The surface we are looking at belongs to a prophage protein from Lactococcus. It is made of helices, loops and a little strand, with a few hydrophobic side chains among many charged and polar ones. A 75-residue minibinder covers it, mainly with its second helix.

Here is the target: MGSKKKSKKTTVQTVKESSKSPVNSKKAAVKSVVKSNMSLHPKWRFQKRDCEHERWHLEVTDILLEKLTNFESMTWAQILVEAKKQNHHVKTYELIKEAQKRLTTLKLDDYDEICSLRLDGTHRLYGILDEDGVFSIIWNDFEHEIYPSKKSNT

And here is the starting binder: MKIEDLTDEQLEQAISYAQAAADGDRSIMARIFVMGEAHGADDYDDFESDQDYAEYVLEYLKEERERLRKERANQ

Computed backbone of the complex, before any changes:
């Protein structure tokens, strides 16, 4: 099942070469300082997209490109921290069952969270955000079907 | 970032985006959502539609611009 190891939980990891530990430690023990993608701007990747789902496959239109371009002018901190009610990671076990089954089919079921971006009142874009600021798009959900709203869940 | 921390140029740009959205441009709604939340506007959940929210954010930003102008004129 070896899926991606790039799932980014905010887990502290130490960066080895910046350690001021001149001791010749051979530990690959990596000092965990999680690199922050928060100052980076979105970059889009299409390789993980669900090409076959009838309602959620990505169809690239001029309007979608304009919406993506508008995200590119913002940092991930602006998108995910300053607008955390609109844009946030969601737990994969809280997605509707159809979506969870699709993740398994796509071999993306080893991610415990995916990122939800709000493009309009009902339009959501789902994907995997990596430490380099690249958002790998999975689904284009025009009707907010995949992760239904919960009033107490923000 | 609080709205007081925006430069005049940034605030005018935000108003320009909100005006375009209020005029019907749906391609920039993600920016309107971010601007509204970041700058203390009311929650989108209080509104019936993207159009209503865009019009509200536009008016909110204009009112904040006037408030800031008065405060800065007083020193």
């Amino acid at each position: 099942m070896g899926s991606k190891k790039k799932s980014k939980k905010t887990t502290v990891q130490t960066v080895k070469e910046s350690s001021k530990s001149p001791v010749n430690s051979k530990k690959a023990a990596v000092k965990s300082v999680v690199k922050s993608n928060m100052s980076l701007h979105p970059k889009w990747r299409f390789q993980k997209r669900d090409c076959e789902h009838e309602r959620w496959h990505l169809e690239v239109t001029d309007i979608l490109l304009e919406k993506l371009t508008n995200f590119e002018s913002m940092t991930w901190a602006q998108i995910l921290v300053e607008a955390k009610k609109q844009n946030h990671h969601v737990k994969t076990y809280e997605l509707i069952k159809e979506a969870q089954k699709r993740l398994t089919t796509l071999k993306l079921d080893d991610y415990d969270e995916i990122c939800s971006l709000r493009l309009d009142g009902t339009h959501r874009l789902y994907g995997i955000l990596d430490e380099d600021g690249v958002f790998s798009i999975i689904w284009n959900d025009f009707e907010h079907e995949i992760y239904p709203s919960k009033k107490s869940n923000t | 970032m609080k709205i007081e921390d925006l430069t005049d140029e940034q605030l005018e740009q935000a108003i320009s985006y909100a005006q375009a959205a209020a005029d019907g441009d749906r391609s920039i709604m993600a920016r309107i959502f971010v601007m509204g939340e970041a700058h203390g506007a009311d929650d989108y959940d209080d509104f019936e539609s993207d159009q209503d929210y865009a019009e509200y954010v536009l008016e909110y930003l204009k009112e904040e611009r006037e408030r800031l102008r008065k405060e800065r004129a007083n020193q």

All the structures and effects we discuss are computed predictions, untested at the bench. Mutations are always in the binder, and each variant is built on the running best, initially the starting design.

We begin with Arg26Glu, at an arginine that grazes the target's Lys67. This variant is predicted to engage the target far less tightly than the starting design does. No reliable pose emerges, and so slight a contact does not explain the cost of reversing the charge.

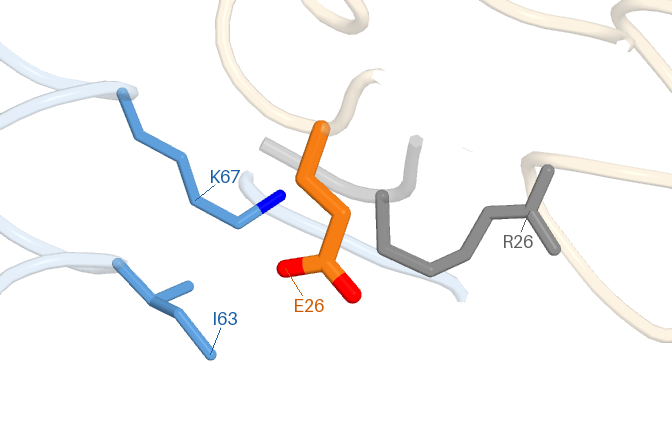
Arg26Glu near target Ile63 and Lys67, with the old side chain gray, the new one orange and target residues blue. Only one of the repeated predictions is pictured each time, with dashes for its possible hydrogen bonds; some don't hold up in repeat predictions, and the text doesn't count them.

Met29Val replaces a methionine that brushes target Leu119 and Asp120. With it, the binder is expected to bind far less tightly. Its position becomes uncertain, perhaps because valine, branched next to the backbone, suits a helix poorly.

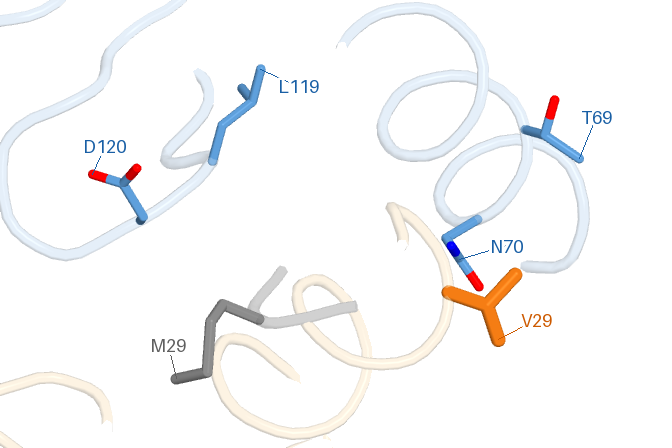
Met29Val laid onto the earlier pose, near target Asn70, Leu119 and Asp120.

Now take Ser27Gly with Phe33Leu. The serine packs against and hydrogen-bonds to target Glu66, its backbone bonding to Asn70; the phenylalanine lies against target Gln86, Arg118 and Asp120. The pair is expected to improve binding, and both are carried forward. Glycine keeps the Asn70 bond, leucine keeps Arg118 and Asp120, and binder Ala30 gains packing and a backbone hydrogen bond with target Leu119. Smaller side chains may let the helix settle closer, though we cannot credit either alone.

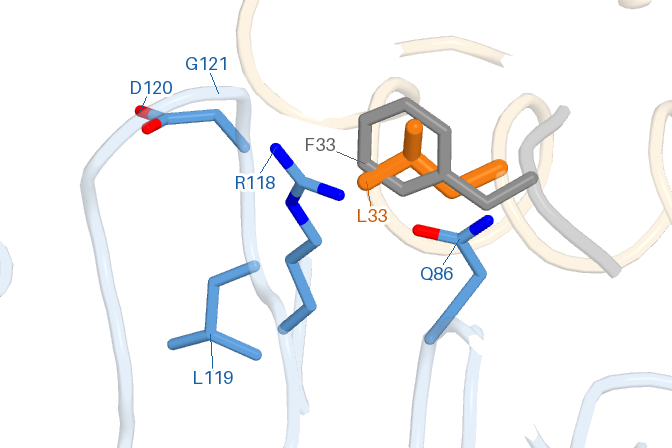
Phe33Leu among target Gln86, Arg118, Leu119 and Asp120.

His39Tyr changes a second-helix residue with no lasting target contact. The binder bearing it is predicted to hold on more tightly than the running best, so it stays. Tyrosine makes no lasting contact either, but binder Ala30, Glu37 and Ala38 gain packing with target Lys67, Gln86 and Glu82, respectively. The benefit is presumably indirect.

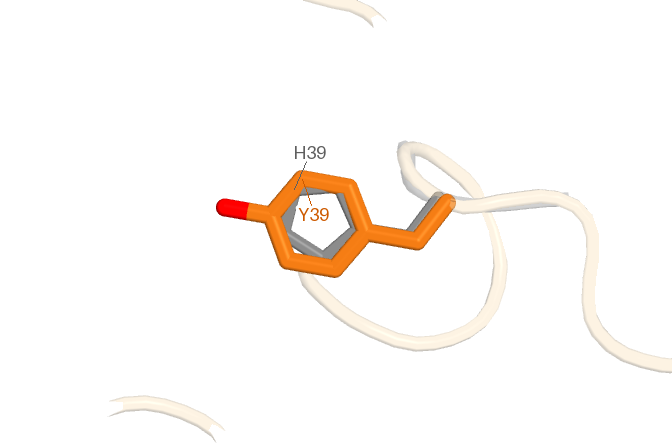
His39Tyr, with the old binder laid onto the new pose and no target residue close enough to draw.

Leu33Trp alters the leucine resting on target Arg118 and Asp120. With tryptophan, binding is expected to be much weaker. There is no convincing pose, and the double ring may simply be too bulky here.

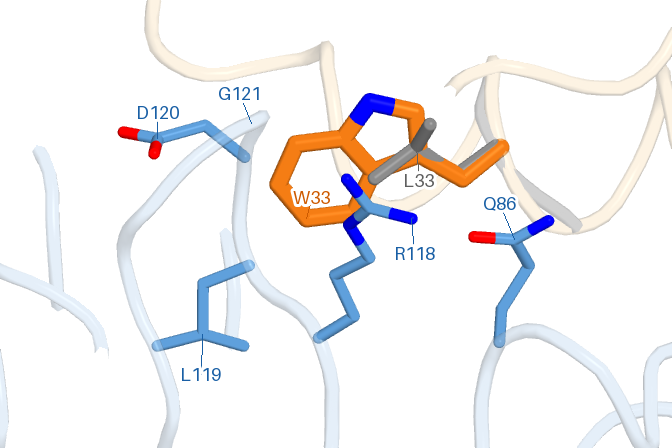
Leu33Trp laid onto the earlier pose, beside target Gln86, Arg118 and Asp120.

Met29Lys comes with Val34Phe. The methionine skims target Leu119 and Asp120, while the valine sits against target Met74 and Ala83. Together they are expected to weaken binding greatly. The binder cannot be placed reliably; phenylalanine could crowd the valine's hydrophobic seat, but the lysine may contribute.

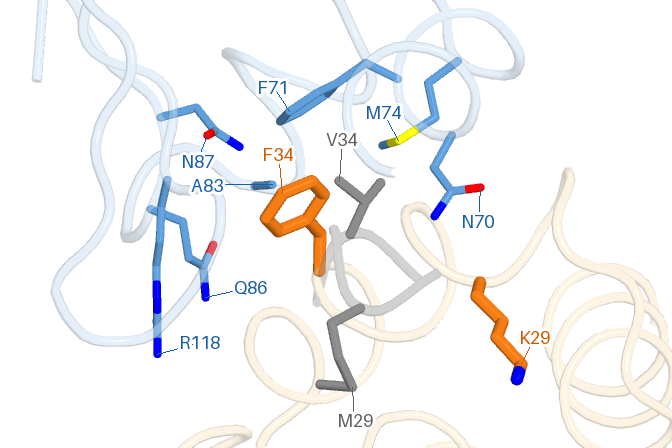
Val34Phe and Met29Lys, with target Phe71, Met74, Ala83 and Arg118.

Consider Gly27Ser with Glu37Tyr. The glycine lightly touches target Ile63, Glu66, Lys67 and Asn70. The glutamate packs along target Ala83, Lys85 and Gln86, hydrogen-bonding to Gln86 and the backbone from Lys84 to Gln86. This variant is modelled as engaging far less tightly than the running best. The pose shifts, serine meets Glu66 and Asn70, and tyrosine lies against target Glu82, Ala83 and Lys85 without those hydrogen bonds. Their loss is a plausible cause, though not isolated.

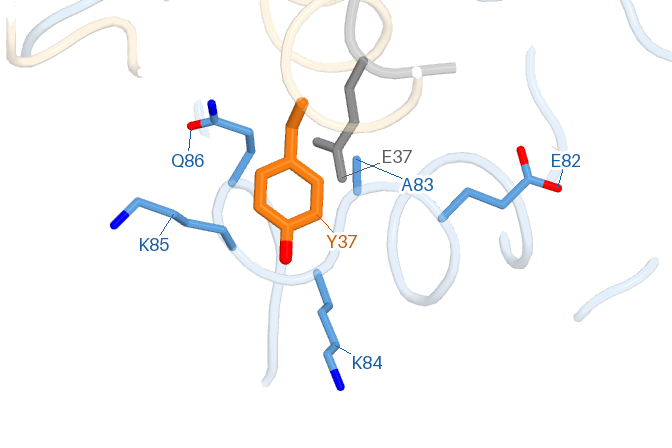
Glu37Tyr beside the target stretch from Glu82 to Gln86.

Ala30Pro replaces an alanine nestled against target Lys67, Phe71 and Leu119, bonded backbone to backbone with that leucine. With proline, the binder is expected to bind more tightly, and this becomes the running best. The Leu119 hydrogen bond goes, but the packing remains, and binder Gly27 regains its backbone bond to target Asn70. The compact ring may fit this largely hydrophobic spot more snugly.

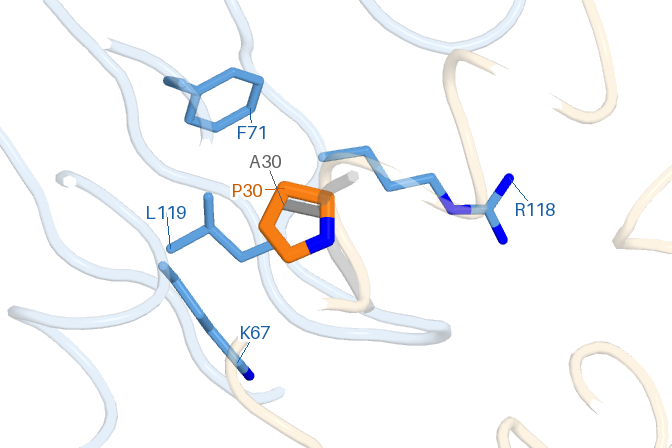
Ala30Pro with target Lys67, Phe71, Arg118 and Leu119.

Next come Arg31Tyr and Asp43Thr. The arginine hydrogen-bonds to target Asn70 and Ser73; the aspartate, in a loop, just reaches target Lys85 and Gln86. These mutations are expected to weaken binding sharply. No dependable pose results, and losing the arginine's bonds seems the likelier cause.

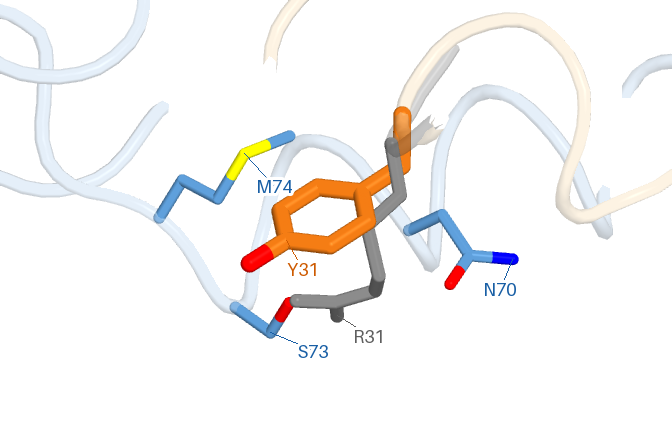
Arg31Tyr laid onto the earlier pose, near target Asn70, Ser73 and Met74.

Gly27Ser and Pro30Leu change the glycine bonded to target Asn70 and the proline against target Lys67, Phe71 and Leu119. The binder bearing both is predicted to engage much less tightly than the running best. Its placement is unresolved; added bulk at either site might hold the helix away.

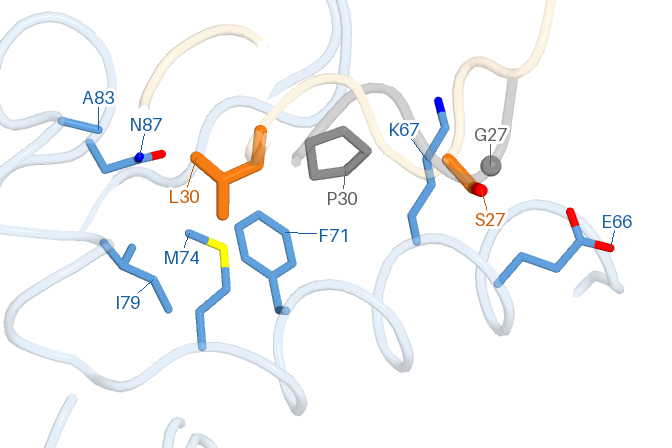
Pro30Leu and Gly27Ser, with target Glu66, Lys67, Phe71 and Met74.

In Ile28Leu with Leu33Lys, the isoleucine grazes target Asn70, and the original leucine rests on target Arg118 and Asp120. With these, the binder is expected to bind far less tightly. Leu28 packs against Asn70, while Lys33 meets target Gln86 and Asp120 but brings its positive charge near Arg118. Repulsion is a reasonable suspect, and binder Asp50 also loses its bond to the backbone of target Gly121.

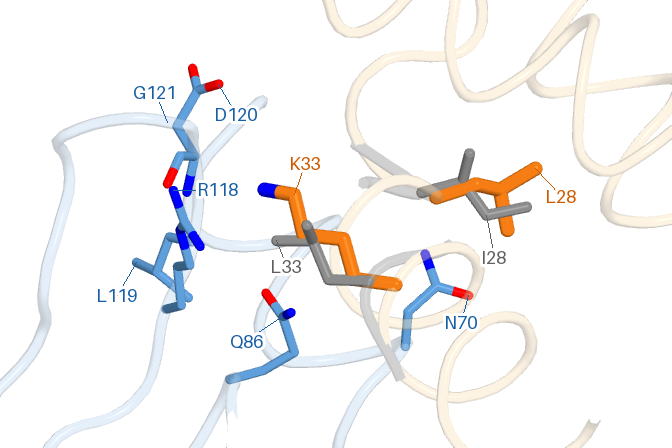
Leu33Lys and Ile28Leu, with target Asn70, Gln86, Arg118 and Asp120.

Gly27Lys puts a long side chain on the residue whose backbone bonds to target Asn70. It is expected to weaken binding. The bond survives, and lysine adds packing against target Ile63 and Glu66, so the contacts offer no clear explanation. Space may be tight here.

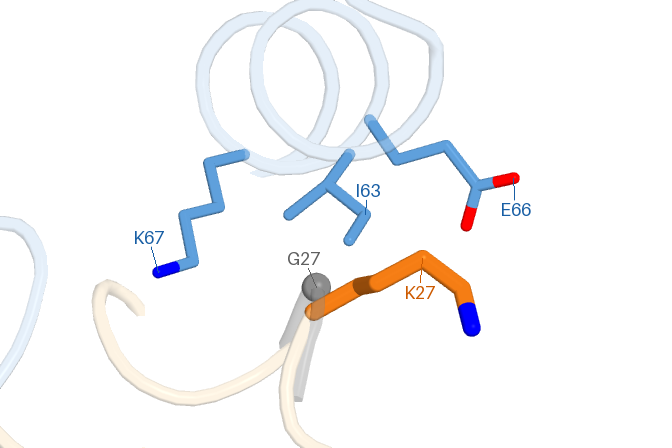
Gly27Lys beside target Ile63, Glu66 and Lys67.

Met1Ala trims the binder's first residue, whose backbone hydrogen-bonds to target Glu82. This variant is predicted to engage about as tightly as the running best, and is not kept. The bond persists, which suggests the side chain matters little, and binder Asp43 gains a salt bridge to target Lys85 without evident benefit.

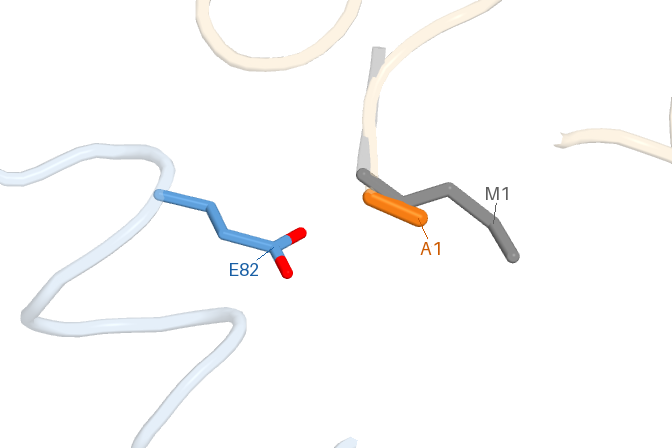
Met1Ala next to target Glu82.

Pro30Tyr and Val34Leu alter the proline on target Lys67, Phe71 and Leu119 and the valine on target Met74 and Ala83. With both, binding is expected to be far weaker. No trustworthy pose appears, possibly because one or both larger side chains overfill the hydrophobic patch.

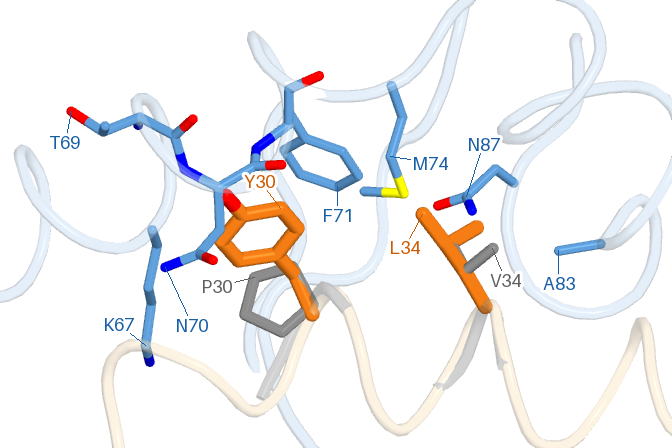
Pro30Tyr and Val34Leu laid onto the earlier pose, near target Lys67, Phe71, Met74 and Ala83.

Now Leu33Lys appears alone, again replacing the leucine on target Arg118 and Asp120. It is expected to weaken binding greatly. This time the pose is uncertain, but we learn that lysine suffices for the predicted loss, plausibly through its charge beside Arg118.

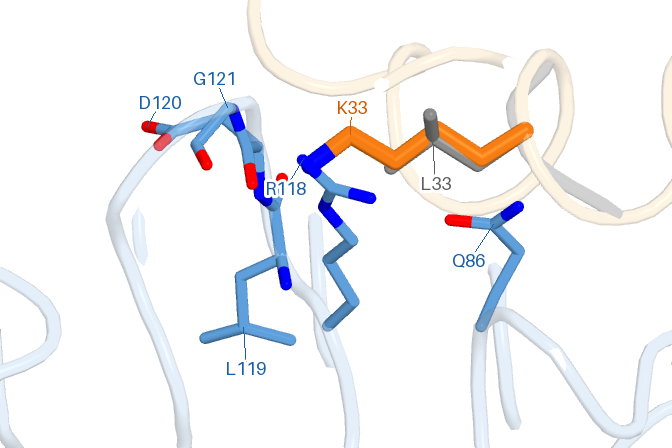
Leu33Lys laid onto the earlier pose, beside target Gln86, Arg118 and Asp120.

Pro30Ala and Leu33Phe restore two starting residues, where proline touches target Lys67, Phe71 and Leu119, and leucine touches Arg118 and Asp120. The resulting binder is predicted to engage far less tightly than the running best. Alanine retains only Phe71, while phenylalanine adds target Gln86. Thinner packing at one site and extra bulk at the other may both matter.

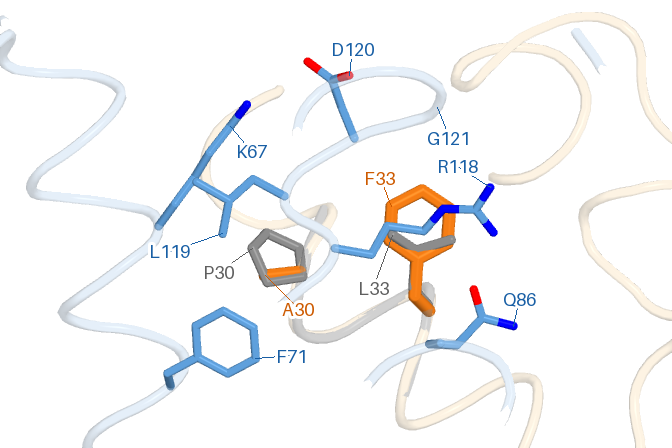
Leu33Phe and Pro30Ala, with target Lys67, Phe71, Gln86 and Arg118.

Arg31Val and Glu37His replace the arginine bonded to target Asn70 and Ser73 and the glutamate bonded to target Lys84 through Gln86. With them, the binder is expected to bind much less tightly. It finds no clear pose, perhaps because neither replacement can reproduce those polar anchors.

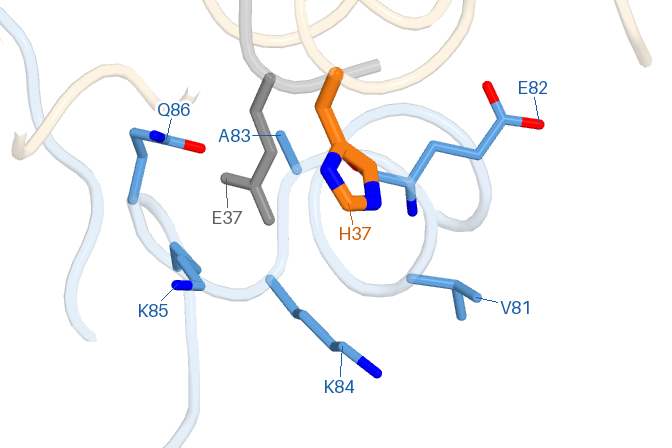
Glu37His beside the target stretch from Val81 to Gln86.

Met29Phe changes a methionine that now only brushes target Leu119. It is expected to leave binding about as is, and the running best stands. The ring leans on target Asp120. Size seems tolerated here, which fits the idea that valine's trouble lies in its branching.

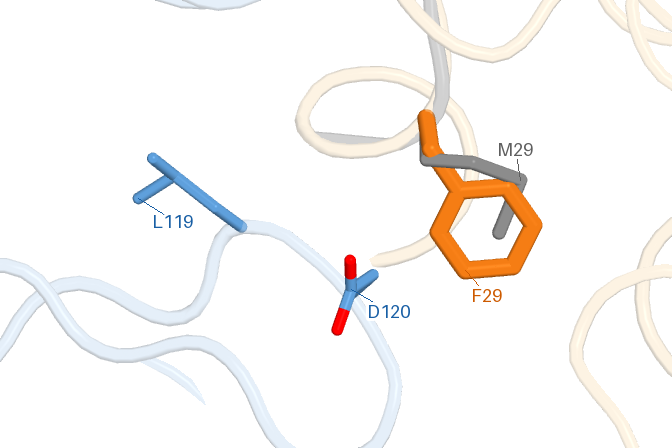
Met29Phe near target Leu119 and Asp120.

Leu33Met comes with Tyr60Trp. The leucine lies on target Arg118 and Asp120; the tyrosine, in the third helix, has no persistent target contact. This variant is predicted to engage about as tightly as the running best, and is not carried forward. Methionine packs against target Arg118 and Leu119, tryptophan makes no steady contact, and binder Pro30 loses Leu119. A flexible, uncharged chain of similar size seems an acceptable substitute for leucine.

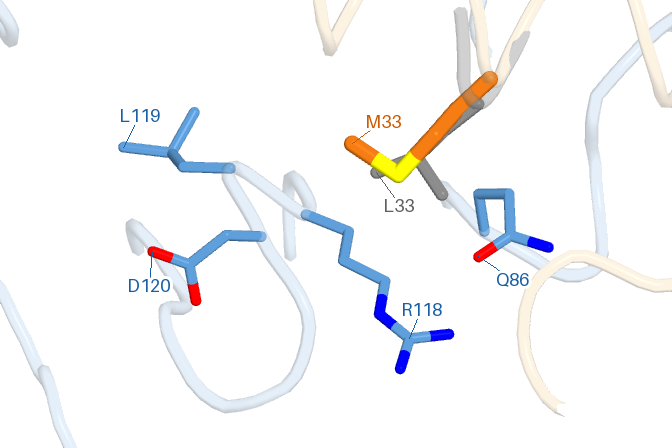
Leu33Met among target Gln86, Arg118, Leu119 and Asp120.

The best design overall therefore carries Ser27Gly, Ala30Pro, Phe33Leu and His39Tyr. It is predicted to bind far more tightly than the start, with a confidently modelled interface.

Its sequence is: MKIEDLTDEQLEQAISYAQAAADGDRGIMPRILVMGEAYGADDYDDFESDQDYAEYVLEYLKEERERLRKERANQ

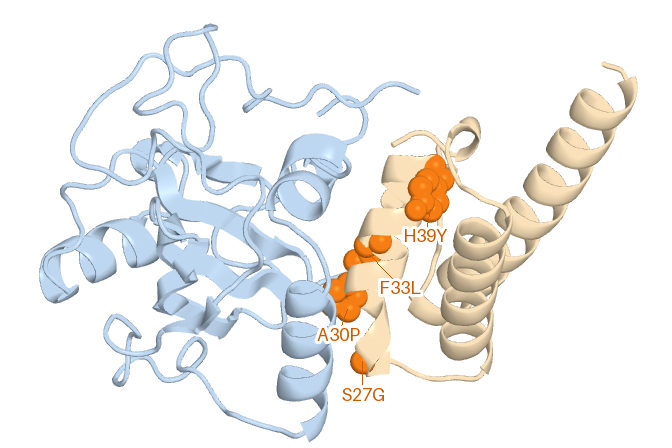
The final complex, with the target pale blue, the binder pale orange and side chains that differ from the start as orange spheres.

So what does this target want? The predictions favor a helix with compact residues facing it: glycine at binder position 27 beside target Asn70, proline at 30 against Phe71 and Leu119, and valine at 34 against Met74 and Ala83. At 33 they favor a medium, uncharged chain, leucine or methionine, against target Arg118. Tyrosine at 39 appears to help indirectly.

Around that core, they favor binder Arg31 bonding to target Asn70 and Ser73, and binder Glu37 bonding to the target backbone from Lys84 to Gln86, although these two and Val34 are only ever changed alongside another mutation. They argue against glutamate at binder position 26, larger residues at 27, valine at 29, lysine or tryptophan at 33, and probably extra bulk at 30 and 34.